Designing a nanobody against a bacterial methionine sulfoxide reductase

The target was a bacterial peptide-methionine (R)-S-oxide reductase: MKIYRKPSDEVLVKMLDEISYRVTQCNAEEKPFSSIHNRNYNEGIYVDIVTKEPLFSSRCKLFTNCGWPSFSATISDDAVREFTHNICGFKFVEVRSKFGNSHLGHLFNDGPKEAGGMRYCINGAALKFVAKEDLVKEGYGEYLSFFH

The starting binder was a 125-residue nanobody: EVQLVESGGGLVEAGGSLRLSCVASGLTSSINPMAWFRQVPGQEREFVSHISRDGGYTYYADSVKGRFTISRDNAKNAMYLQMNELKPDDTAVYYCAATPEGLPGSIETSRYAFWGQGTQVTVSS

Backbone model:
Amino acid sequence: MKIYRKPSDEVLVKMLDEISYRVTQCNAEEKPFSSIHNRNYNEGIYVDIVTKEPLFSSRCKLFTNCGWPSFSATISDDAVREFTHNICGFKFVEVRSKFGNSHLGHLFNDGPKEAGGMRYCINGAALKFVAKEDLVKEGYGEYLSFFH
Amino acid sequence: EVQLVESGGGLVEAGGSLRLSCVASGLTSSINPMAWFRQVPGQEREFVSHISRDGGYTYYADSVKGRFTISRDNAKNAMYLQMNELKPDDTAVYYCAATPEGLPGSIETSRYAFWGQGTQVTVSS
């Protein structure tokens, strides 16, 4: 069982670029179509840019025209936390990372029915991609079996 | 509590221009992404354009790109759509819409919590 620890805010301010800090720490949203992850077709996993905890697998990547990197499922059942917001009767679901408590994005129920009907719409600024070829050396060897 | 009111629609000849306005009441327009959608009778609402809450990001449907310009004036709680080089295919009821606080603008109607009543734009040939 791996534990991921969140760095201090002082460290985060030095280590993250402005948009990644504002998204993960201040609940900002990146501009649509701005993330390099939108069109990333490579095999690998996506981890929290703050804690490096695993969040999503490329096997669940959705290639939609919504403007943000999207996934049909998390890498594990408990990888994220969901928070329901209700504003004037309109409900929506925010998604945060389990250990870093980073703001990631939102969850919608309009995903492909054959994949469970869900769509995680995630700010790419909150994610770091670890390619399949780098999984073992970066300490993510347990996820290599997803790609066989 | 949050109300959006469109104005500026009307009849115009092809090649002409119109400027639509949307005025928000309540305190959400200065902090909410906003959008324009349009609808022809018997069809679903079609995305036209959206703008971020500070106006720093704009996005357009391919069918209007280069002809329409979205803008906002948060001091007046207003959003605008400048429509140039109008075509008969632009004929529709135009709606302004806003997301709730915390949700970014989208091309998808289901993300918008607040809607205006619409203003008719008719482009004659």

The site combined target strand residues, including I87, F90, F92, H106, F108 and R119, with loop residues such as P32, F33, C66, W68, C88 and D110. The nanobody met it mainly through CDR3, while Y57 and Y59 of its CDR2 lay against the target's K31 to F33. Numbering runs sequentially along each chain and follows no antibody scheme.

All structures and binding outcomes here were computed, and none was measured. Each mutant was made from the best design so far, the incumbent, and compared with it.

The first mutant combined E101R and I107T in CDR3 and was expected to hurt binding. The original residues had only grazed the target, E101 at I87 and F92, and I107 at N65. The mutant could not be placed reliably, so neither change could be singled out.

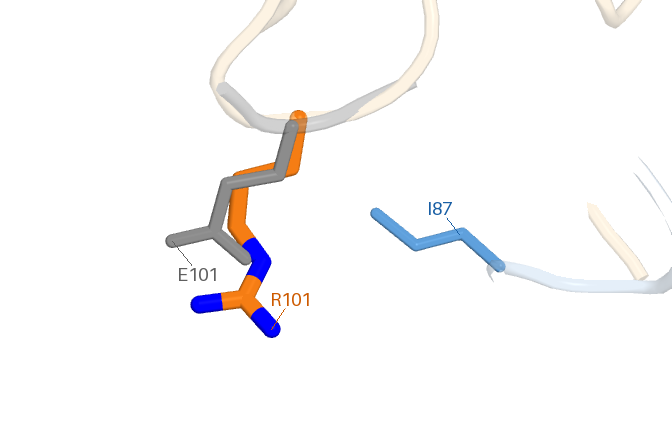
E101R beside target I87, with the old side chain gray, the new one orange and target residues blue. Each close-up shows one of several predicted models, with close polar atoms joined by dashes; the discussion ignores those that don't recur across predictions.

S110I, also in CDR3, was expected to help greatly. The serine had only brushed target F90, whereas isoleucine rested against target F108 and D110. A larger nonpolar side chain probably covered aromatic surface that serine could not. This mutant became the incumbent.

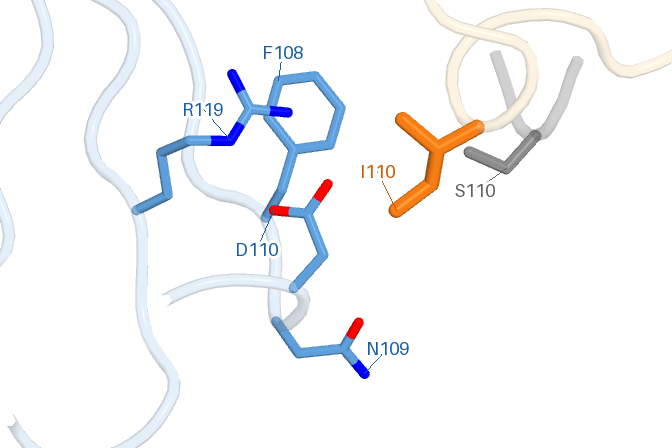
S110I with target F108, N109, D110 and R119.

G102Y and S106N together were expected to hurt badly. The backbone of binder G102 had hydrogen-bonded to target H106, while binder S106 had bonded to the backbone of target C66 and leaned on W68. No dependable pose emerged. Either larger side chain might have crowded this closely fitted stretch of CDR3.

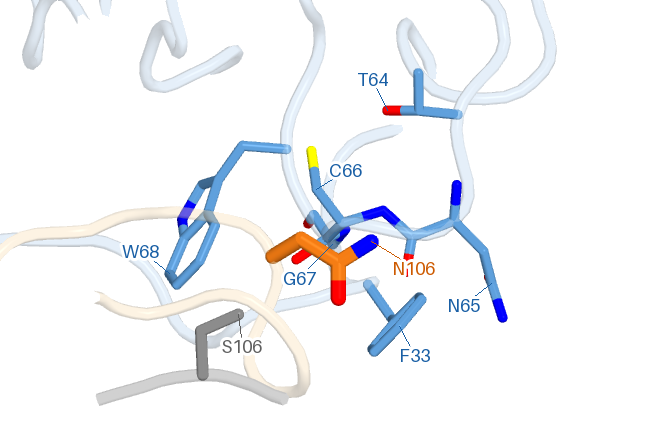
S106N, laid onto the earlier design's pose, with target F33, T64, N65, C66, G67 and W68.

E101G on its own was expected to hurt. Glycine kept the same faint contact with target I87 and F92, so the contacts did not explain the loss. Added loop flexibility was one possibility.

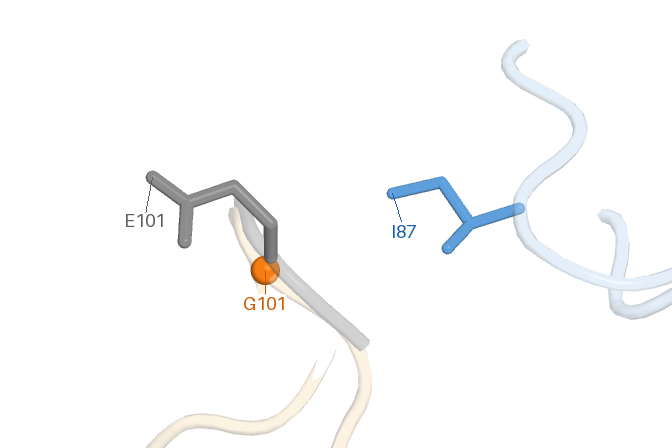
E101G beside target I87.

With L103F, a large loss in binding was expected. This CDR3 leucine had nestled against target F92, H106 and F108. Phenylalanine kept the first two but lost F108, and binder P100 came away from target F92. The rigid ring apparently fitted this aromatic cluster less well than leucine did.

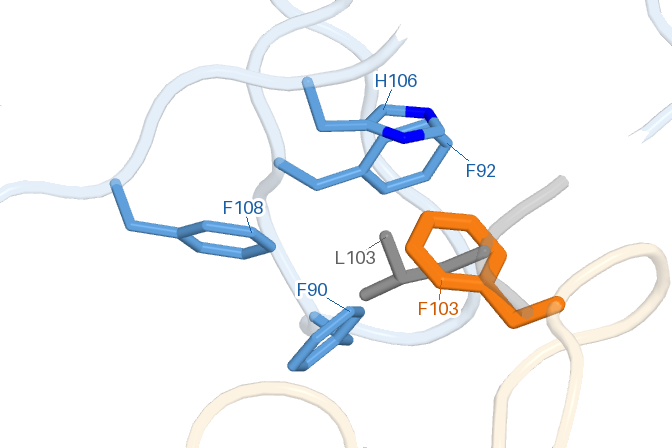
L103F among target F90, F92, H106 and F108.

Pairing Y57H in CDR2 with L103I was also expected to hurt severely. Y57 had lain against target P32, and L103 in the aromatic cluster, but the mutant had no trustworthy pose. Isoleucine branches closer to the backbone than leucine and may have fitted poorly, although the histidine could also have been responsible.

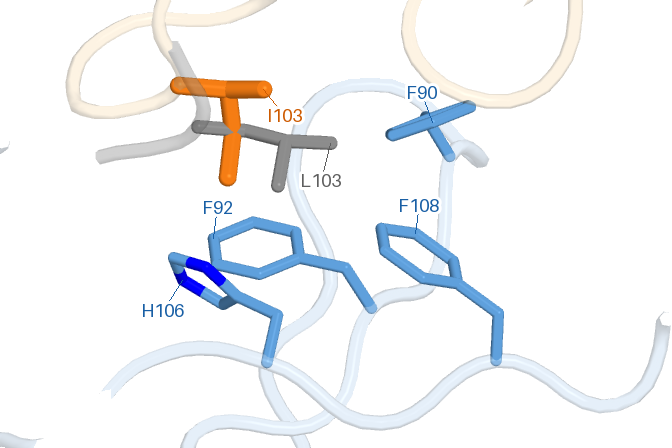
L103I among target F90, F92, H106 and F108.

G105D was expected to hurt a great deal. Both residues made only glancing contact with target W68, which left the result unexplained. Glycine allows backbone angles that other residues resist, and the CDR3 turn may have needed that freedom.

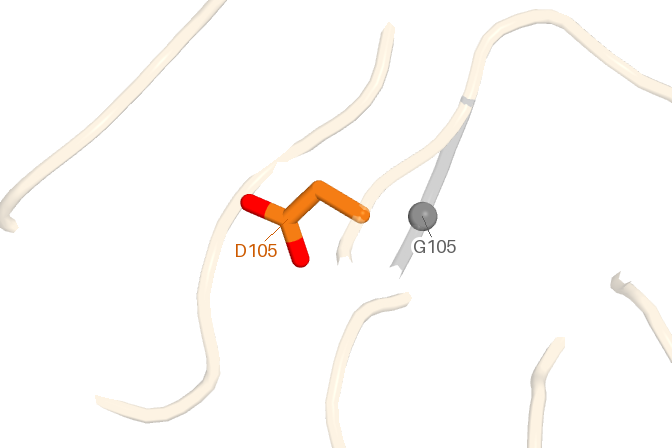
G105D, with no target residue close enough to be drawn.

Y57W was expected to make little difference. Tryptophan kept the contact with target P32 and added K31, while binder I107 reached target C66. This CDR2 position seemed to accept either large ring, and the incumbent kept its tyrosine.

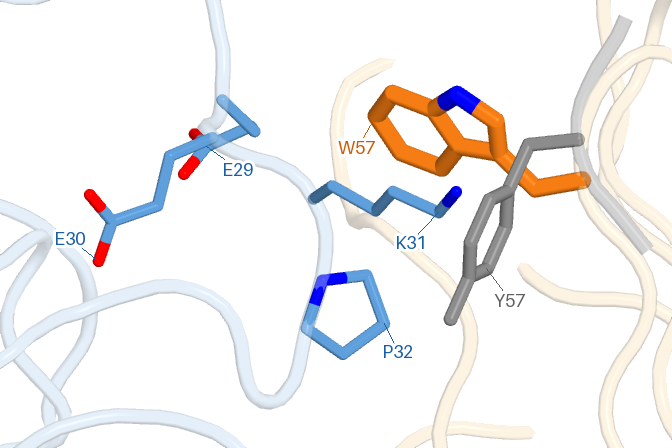
Y57W with target E29, E30, K31 and P32.

At the end of CDR3, F114M was expected to hurt. Phenylalanine had rested on target C88, but methionine found no lasting partner, although binder I107 again met target C66. The flat ring probably held that edge of the site better than a flexible chain could.

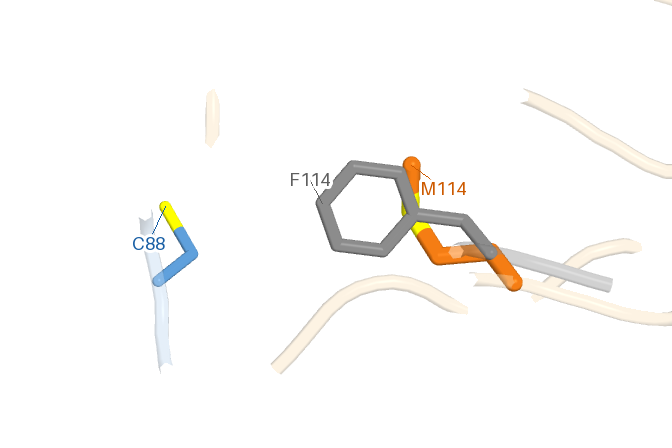
F114M beside target C88.

S106A was expected to help. Alanine gave up the hydrogen bond to the backbone of target C66 but stayed against W68, and binder E108 no longer sat near the like-charged target D110. A hydrogen bond must repay the cost of stripping water from its partners, and a small nonpolar group may have been the better bargain here. This mutant became the incumbent, carrying S110I forward.

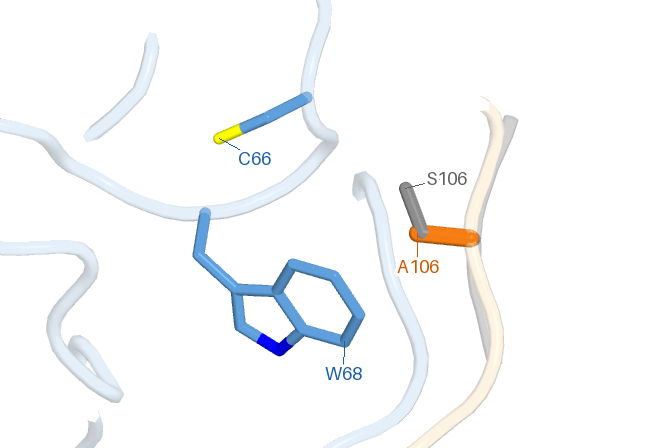
S106A with target C66 and W68.

At the same position, A106E was expected to hurt sharply. Glutamate still touched target W68, so no lost contact accounted for this. A longer, charged side chain was plausibly costly in a spot that suited a methyl group.

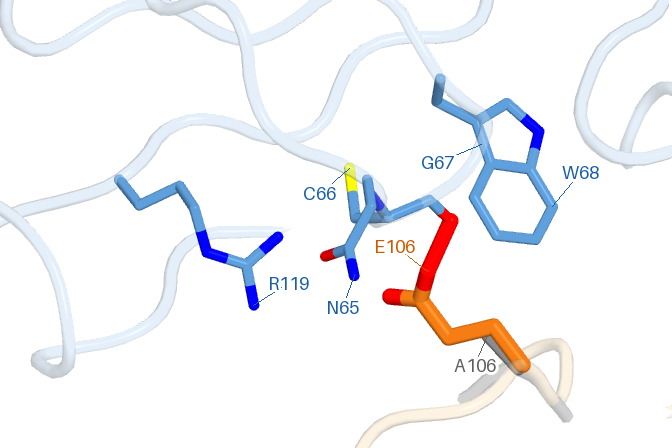
A106E with target N65, C66, G67, W68 and R119.

A heavy penalty was expected from L103K. Lysine held none of leucine's contacts with target F92, H106 and F108. Binder P100 also left target F92, and binder P104 and A106 left W68, while binder Y59 and I107 gained contacts at target P32 and F33, respectively. The aromatic cluster seemed to exclude the charge, unsettling much of CDR3.

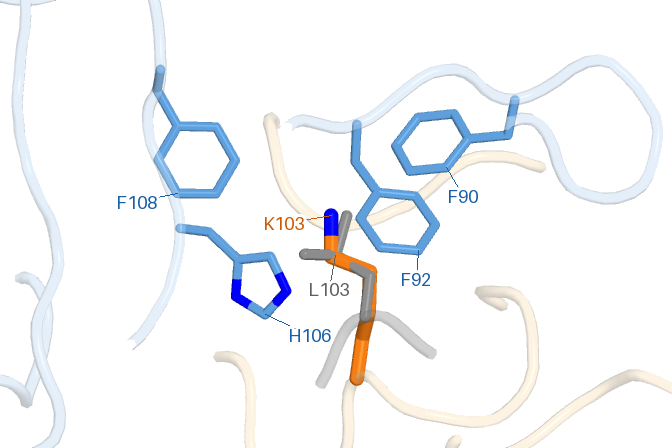
L103K with target F90, F92, H106 and F108.

Together, E101V and R111F were expected to leave binding about the same. Valine only skimmed target I87 and F92. Phenylalanine kept arginine's contacts with target W68 and F108 while removing a positive charge near target R119. Binder L27 also reached target C88, and binder I107 met target F33. The two changes might have been neutral or offsetting, and the incumbent stayed.

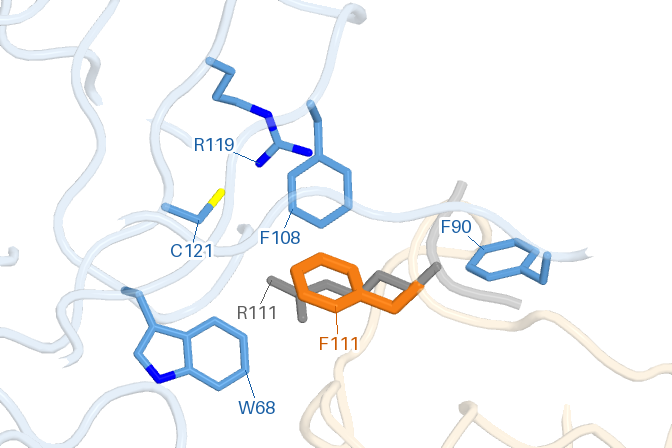
R111F with target W68, F90, F108, R119 and C121.

Combining E101V with P33A in CDR1 was expected to help greatly. Valine now sat firmly against target I87, and binder L27 again reached target C88. Binder position 33 had no persistent target contact as proline or alanine, so any effect there was presumably indirect, through loop shape. Neither change was tested alone, so the credit belonged to the pair. Both passed into the new incumbent.

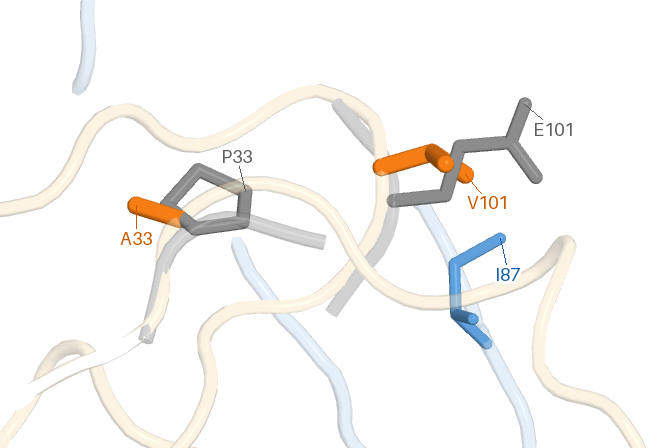
E101V and P33A, with target I87.

A113Y, in CDR3, was expected to hurt considerably. Alanine had touched target F90, and tyrosine added K91, F92 and a hydrogen bond to the K91 backbone. Binder F114 also reached target F90, but binder P100 lost its hold there. The bulky ring may have displaced a better arrangement, a reminder that more contacts need not mean a better fit.

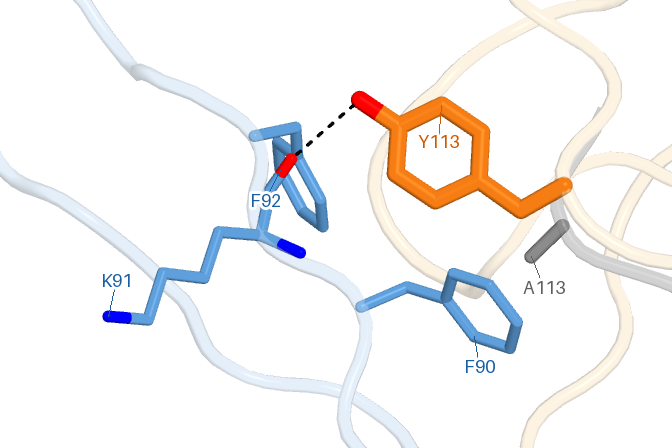
A113Y with target F90, K91 and F92.

L103I with E108V was expected to do major harm. L103 had lain against target F92 and H106, while binder E108 had touched target C66 and formed a salt bridge with R119. The mutant could not be positioned with confidence. Valine cannot form that bridge, but the damage could not be divided between the two changes.

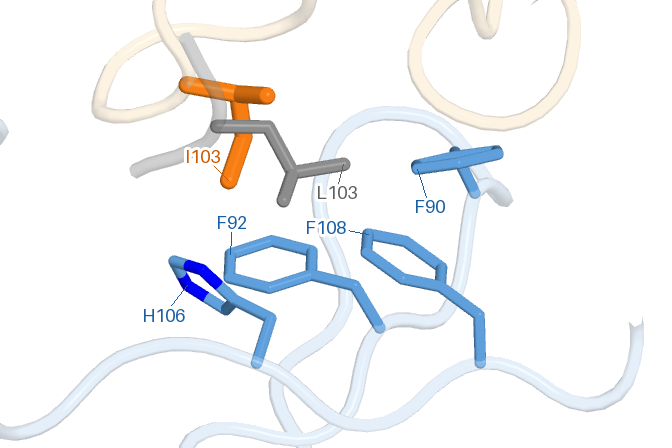
L103I shown with target F90, F92, H106 and F108.

L103W was expected to hurt substantially. Tryptophan added target F90 and F108 to leucine's partners, F92 and H106, and binder P104 reached target P32. However, binder Y57, Y59 and P100 lost their contacts with target P32, F33 and F92, respectively, and binder E108 again approached target D110. The large ring seemed to fit only by shifting the rest of the nanobody.

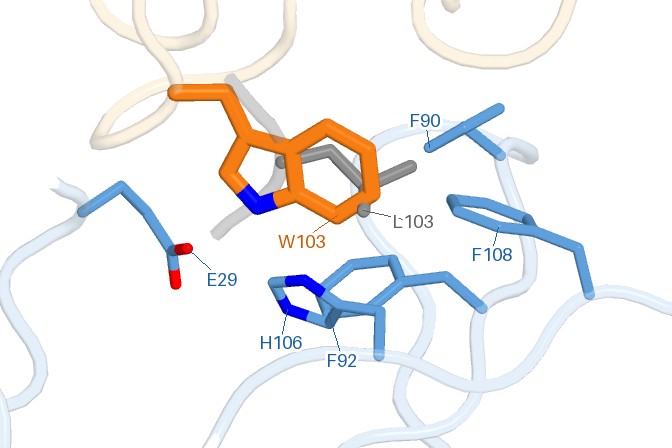
L103W with target E29, F90, F92, H106 and F108.

The best design overall carried P33A, E101V, S106A and S110I. It had a confidently modelled interface and was expected to bind far better than the start: EVQLVESGGGLVEAGGSLRLSCVASGLTSSINAMAWFRQVPGQEREFVSHISRDGGYTYYADSVKGRFTISRDNAKNAMYLQMNELKPDDTAVYYCAATPVGLPGAIETIRYAFWGQGTQVTVSS

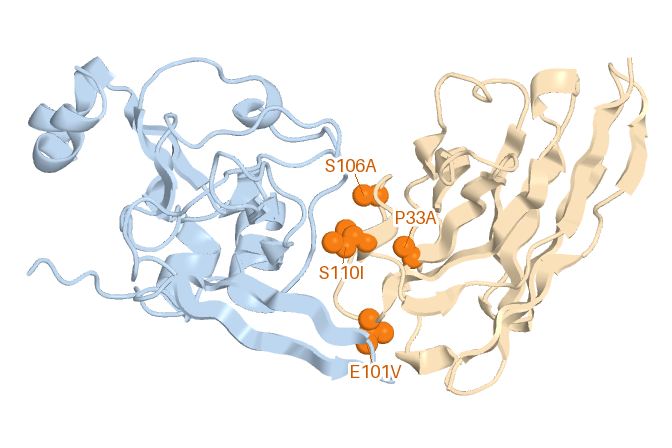
The final complex, with the target pale blue, the binder pale orange and the side chains that differ from the start as orange spheres.

The predictions favored a closely fitted, largely nonpolar CDR3. At its center, binder position 103 wanted leucine against target F92 and H106: rings and lysine fared poorly, as did both pairs containing isoleucine. Binder 110 favored isoleucine against target F108, 106 favored alanine against W68, and 114 preferred phenylalanine to methionine against C88. Valine at binder 101, against target I87, was favored in combination with alanine at binder 33.

The best design also retained binder P100 and P104 against the target's aromatic residues, the backbone hydrogen bond from binder G102 to target H106, and the salt bridge from binder E108 to target R119, though none was tested alone. In CDR2, Y59 lay against target F33, and position 57 accepted tyrosine or tryptophan beside target P32. The predictions argued against charge at binder 103, 105 and 106, glycine at 101, and bulk at 103 or 113 that gained local contacts while disturbing established ones.